Interviewer: The target is a Longin domain-containing protein from Lokiarchaeum sp.

Target sequence: MIENLWILIKWGVLVFSKNYIELKVADDNLIAGFLSALGSFVKETTNEEIKSIIMEGRKFCYIVGDGLIIVVSVANQCNDILIQDLLKDIKSKFLEKYKEHIGNFLVDTDNFTNFDTDLEEILTKSDISTNA

Starting minibinder: LRFRIEFKPRGGDGSVSLRRAPVDLVRRSAAFFAAASEEQADELFRFLEAILSQLYRRASPENRRAIEAALEALKQALAATRARKRRRRRRRRQ

Designer: All structures and binding changes here are computed predictions, not laboratory measurements.

Interviewer: Does the binder swap S60K raise binding?

Designer: It doesn't; predicted binding is flat. The loop serine only grazes target T45, while lysine makes a backbone-to-backbone hydrogen bond with it. Elsewhere, binder R20 loses contact with target W11, perhaps offsetting that gain. The starting sequence remains the working design.

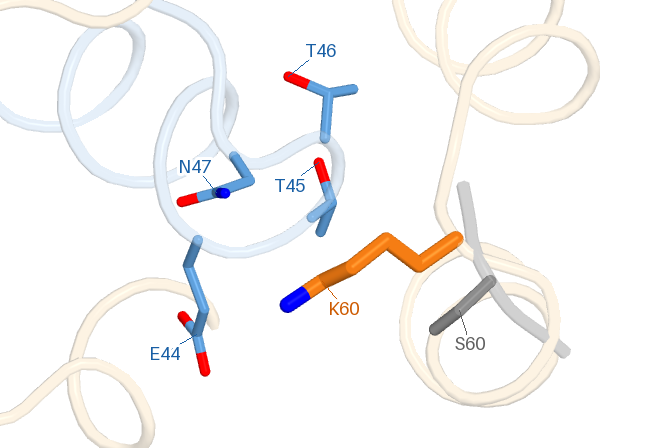
S60K near target E44, T45 and T46, with the old side chain gray, the new one orange and target residues blue. In every panel, a dashed line is a polar contact in that particular model; a bond that most other predictions lack is treated as absent in the text.

Interviewer: Give a verdict on L48Y: tighter, looser, or the same?

Designer: Far looser, by prediction. Leucine in the binder's second helix rests against target F34, but with tyrosine no reliable pose emerges. A rigid, polar-tipped ring may not fit there. Leucine stays.

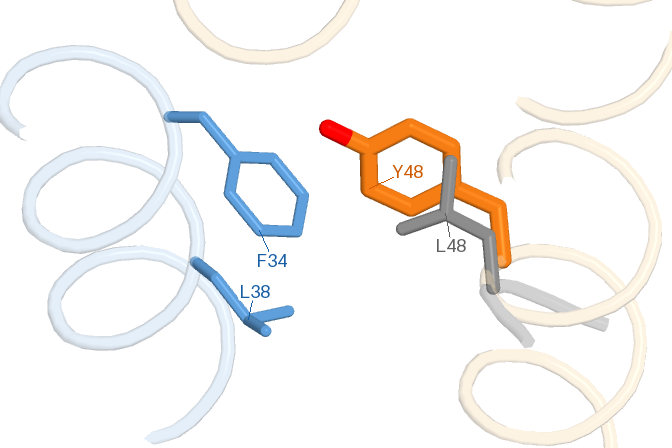
L48Y beside target F34 and L38.

Interviewer: How does L25R affect the bound state?

Designer: It is predicted to be greatly destabilised. Leucine in the binder's first helix covers target F34, A37, L38 and F41. Arginine leaves the binder without a dependable placement, probably because burying a charge on that greasy patch is costly. The swap is dropped.

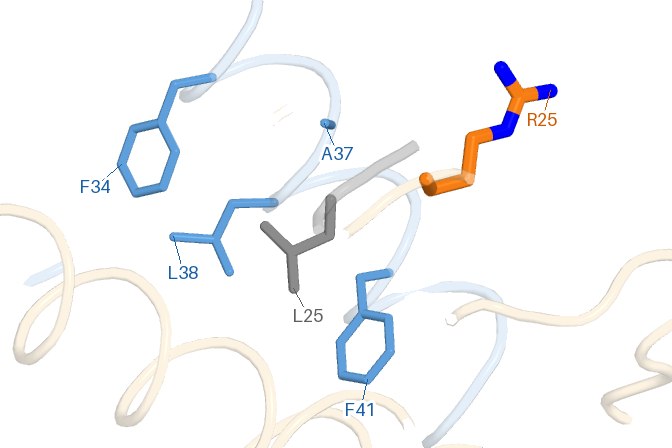
L25R laid onto the earlier pose, with target F34, A37, L38 and F41.

Interviewer: Say whether K8V raises binding.

Designer: It does, in the prediction. The loop lysine has no lasting contact, whereas valine touches target E49 and K51 and forms a backbone hydrogen bond with E49. Its branched side chain may favor an extended backbone suited to the neighbouring target strand. K8V enters the working design.

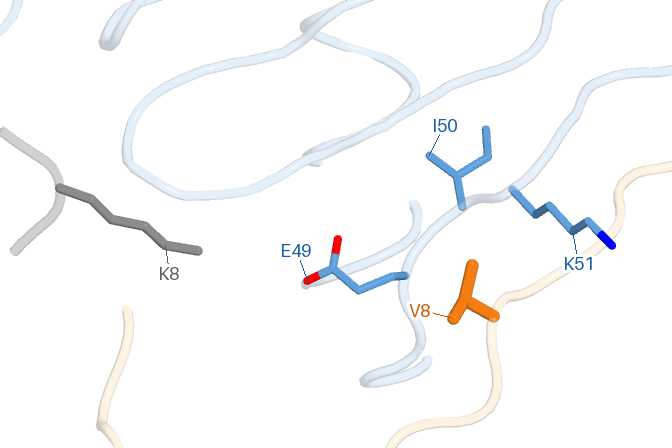
K8V with target E49, I50 and K51, the old binder laid onto the new pose.

Interviewer: Take S15G, L25F and F32L together: tighter, looser, or the same?

Designer: Much tighter, as modelled. In the first helix, binder F25 keeps target A37, L38 and F41 but gives up F34, while position 32 trades target V25 for L30 and F34. Loop position 15 makes no stable contact either way, and binder R2 gains a salt bridge to target E56. The helix may fit the hydrophobic surface better, but no single swap can take the credit. All three carry forward.

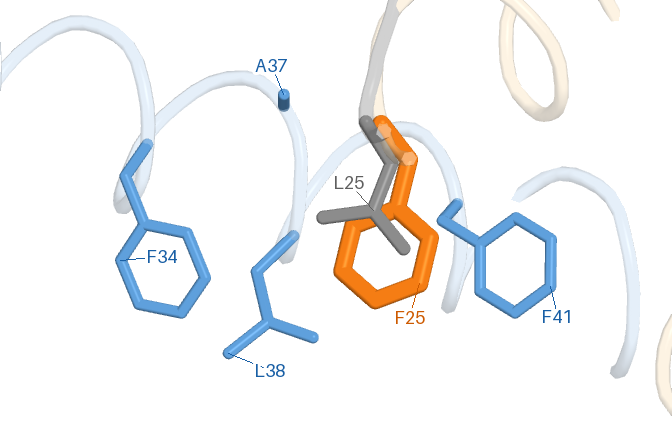
L25F among target F34, A37, L38 and F41.

Interviewer: What do E6D, V8A and L44M do to the bound state?

Designer: It is essentially unaltered in the prediction. Binder D6 preserves strand pairing with target K51 and S52, and still sits near the like-charged target D80. Binder A8 keeps its backbone bond to target E49 but loses K51. In the second helix, position 44 goes from skimming target F34 to contacting V25. Binder F7 gains target T46, while the R2 salt bridge and binder F47's contact with target L38 disappear. None is kept.

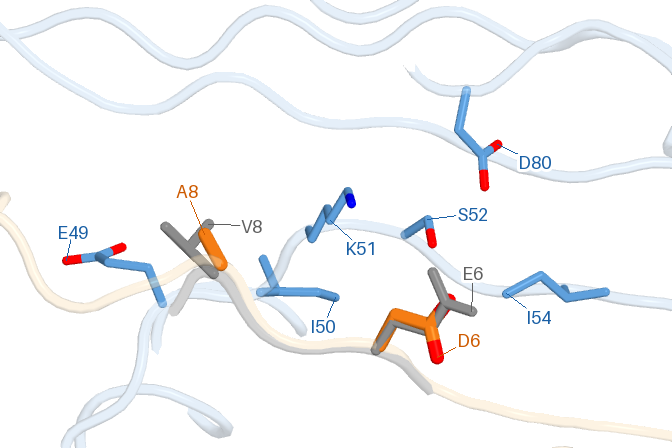
E6D and V8A with target E49, K51, S52, I54 and D80.

Interviewer: Does I67H raise binding?

Designer: It doesn't; it sharply lowers predicted binding. Histidine in the third helix retains isoleucine's contacts with target F41 and T45, even adding a hydrogen bond to T45. But binder R2, I5 and F47 lose target E56, V42 and L38, respectively. A polar ring here may disturb the wider fit, so isoleucine stays.

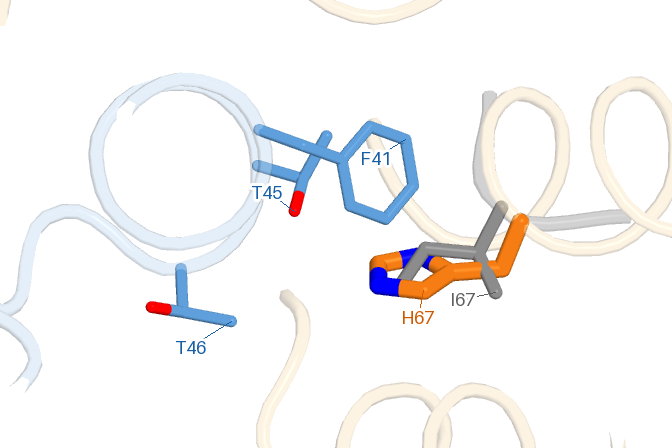
I67H beside target F41, T45 and T46.

Interviewer: What is your verdict on F3Y?

Designer: Tighter, by prediction. Both rings lie against target M55 from a binder loop, and elsewhere binder G15 gains a backbone hydrogen bond to target E49. The local contacts don't explain the improvement. F3Y joins the working design.

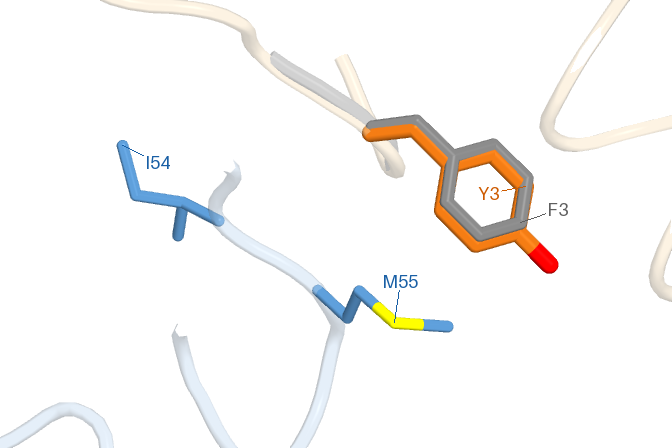
F3Y beside target I54 and M55.

Interviewer: How would you characterise the impact of L18V?

Designer: The modelled bound state is about as stable as before. The loop leucine only brushes target S40 and E44, and valine brushes just E44, so there seems little to lose. Leucine remains.

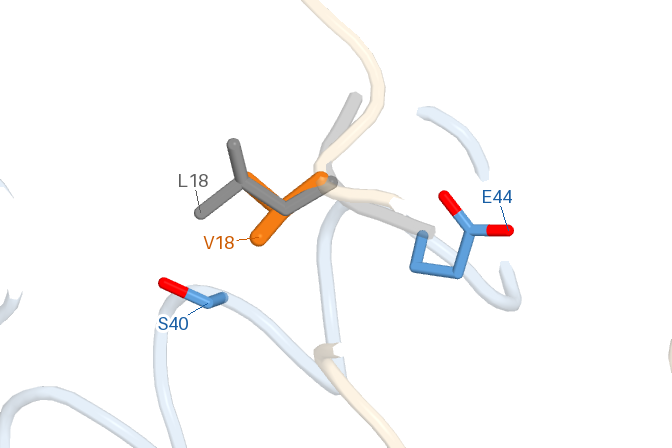
L18V near target S40 and E44.

Interviewer: Say whether R4Y, L44F and N63D together raise binding.

Designer: They don't; predicted binding falls. Strand position 4 keeps its backbone bond and packing with target I54, and binder F44 and F25 now both press against target F34. However, binder D63 in the third helix loses the hydrogen bond to target T45's backbone, plausibly because aspartate lacks asparagine's donor group. Binder G15 and S17 also lose hydrogen bonds to target E49 and E44. The blame can't be divided, and all three are dropped.

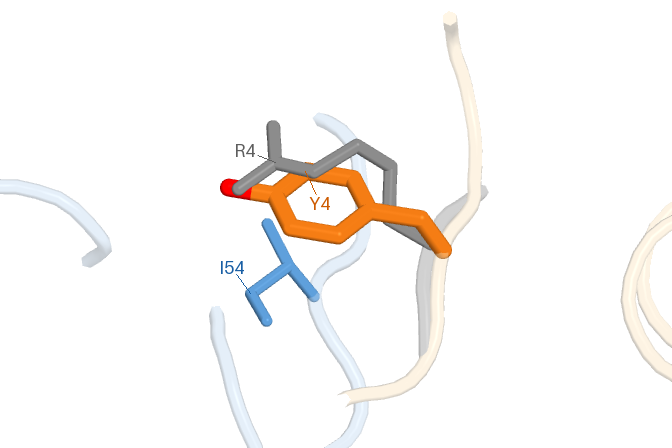
R4Y beside target I54.

Interviewer: Is binding tighter, looser, or the same with F25Y?

Designer: Far looser, as computed. Tyrosine keeps target A37, L38 and F41 and adds F34, while binder G15 loses its bond to target E49. As with arginine here, the likely trouble is a polar group on a hydrophobic patch. Phenylalanine stays.

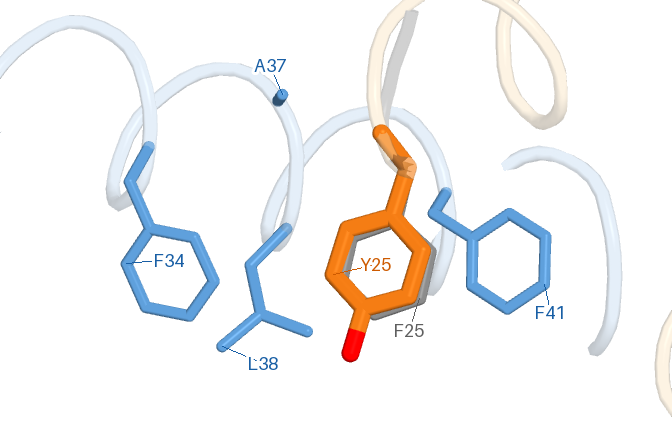
F25Y among target F34, A37, L38 and F41.

Interviewer: How does the bound state respond to L48M?

Designer: Its predicted stability hardly changes. Methionine meets target F34 as leucine does, while binder F25 and Q40 pick up target F34 and V25, respectively. A flexible nonpolar chain apparently fits where tyrosine doesn't, but the working design keeps leucine.

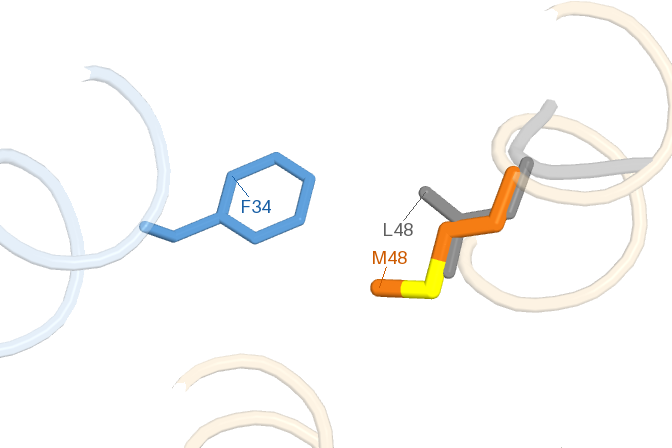
L48M beside target F34.

Interviewer: Do I5W, V8Y and S60Q raise binding?

Designer: They don't; predicted binding drops steeply. Binder I5, in the strand, nestles among target V42, I50 and I53, and binder V8 holds target E49 and K51. Neither replacement keeps a steady contact. The pose shifts, and binder Y3 and R4 let go of target M55 and I54, although binder Q60 gains a backbone bond to target T45. The bulky rings may pry the strand away, but no swap is isolated. None carries forward.

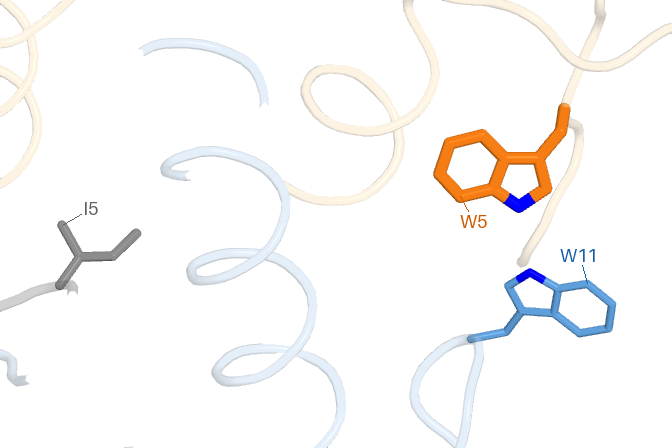
I5W with target W11, the old binder laid onto the new pose.

Interviewer: Give a verdict on R2K.

Designer: About the same predicted binding. The loop arginine's salt bridge to target E56 gives way to glancing contacts with target I54, M55 and E56, suggesting that the bridge contributes little. Arginine is retained.

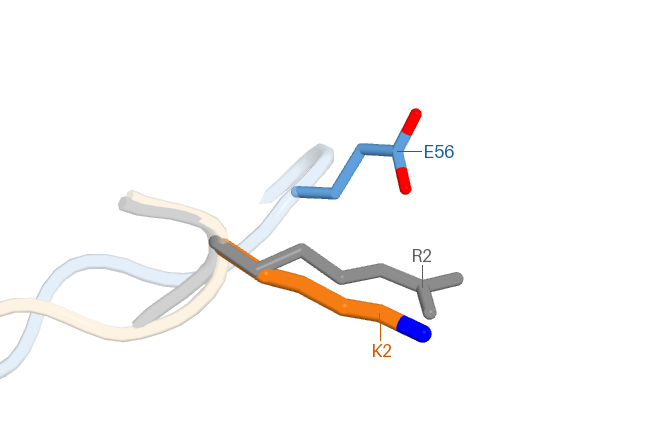
R2K near target E56.

Interviewer: What is the impact of F7Y, L18A and L55F on the bound state?

Designer: It is strongly destabilised in the prediction. Strand position 7 keeps target V42 and E48, and loop position 18 remains marginal. In the second helix, binder F55 adds target L38 to leucine's contacts with F41, V42 and T46. Meanwhile binder I5 loses target V42, and binder G15 its bond to target E49. Crowding around target V42 is plausible, though the swaps can't be separated. All are discarded.

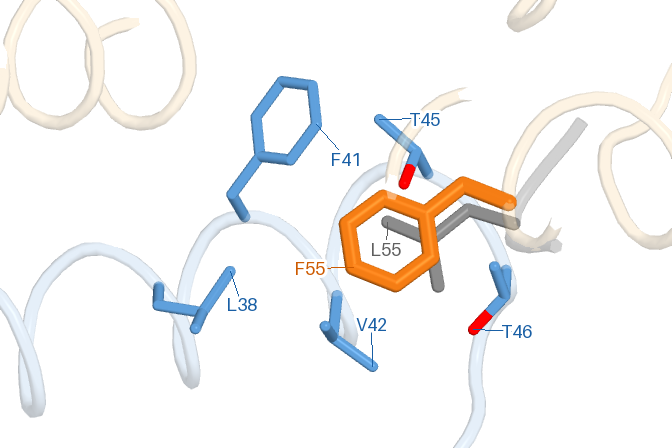
L55F among target L38, F41, V42 and T46.

Interviewer: Say whether L52I raises binding.

Designer: It doesn't; computed binding is level. Leucine in the second helix leans on target F41, which isoleucine scarcely reaches, and binder I67 loses that contact too. The thinner packing seems tolerated, but leucine stays.

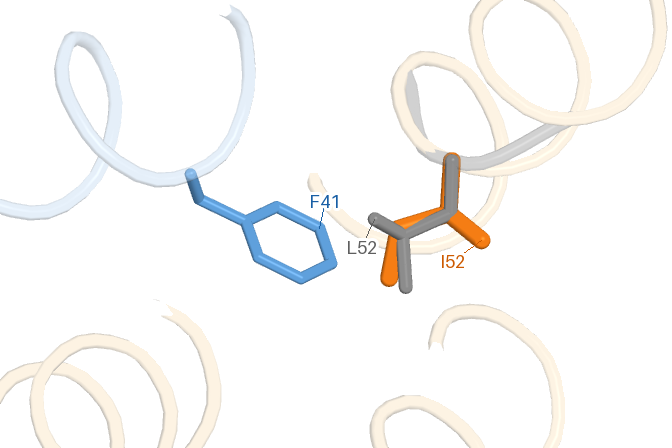
L52I beside target F41.

Interviewer: Which design comes out best overall?

Designer: The one carrying F3Y, K8V, S15G, L25F and F32L. It has a confidently modelled interface and is predicted to bind far better than the start.

Its sequence: LRYRIEFVPRGGDGGVSLRRAPVDFVRRSAALFAAASEEQADELFRFLEAILSQLYRRASPENRRAIEAALEALKQALAATRARKRRRRRRRRQ

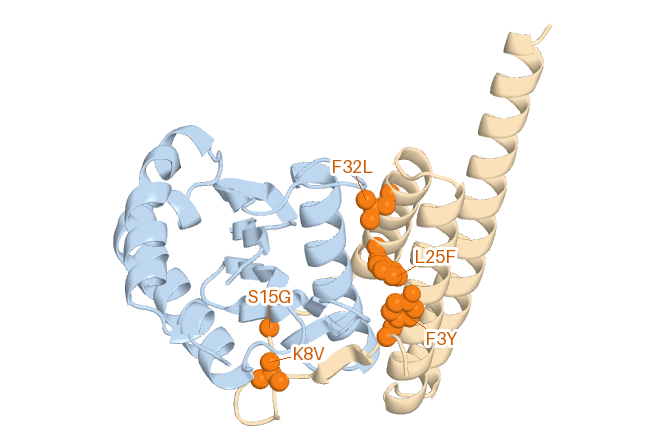
The whole final complex, with the target pale blue, the binder pale orange and side chains that differ from the start as orange spheres.

Interviewer: What does this target want from a binder?

Designer: The predictions favor nonpolar cover for the target helix bearing F34, L38, F41 and V42. Binder F25 supplies a plain aromatic ring, supported by F47 and the aliphatic L32, L48, L52, L55 and I67. Methionine is tolerated at 48, and isoleucine at 52.

They also favor backbone pairing from binder R4, E6 and V8 along target E49 to I54, with compact hydrophobic side chains at binder positions 5 and 8 and tyrosine at 3. Binder N63 adds a hydrogen bond to target T45, and binder R58 a salt bridge to target E48. Binder loop positions 2, 18 and 60 appear forgiving.

They argue against charge or a hydroxyl at binder position 25, tyrosine at 48 and histidine at 67. Bulky rings at 5, 8 and 55 and aspartate at 63 are also suspect, though only from combined swaps. Matching size and polarity appears to matter more than adding contacts.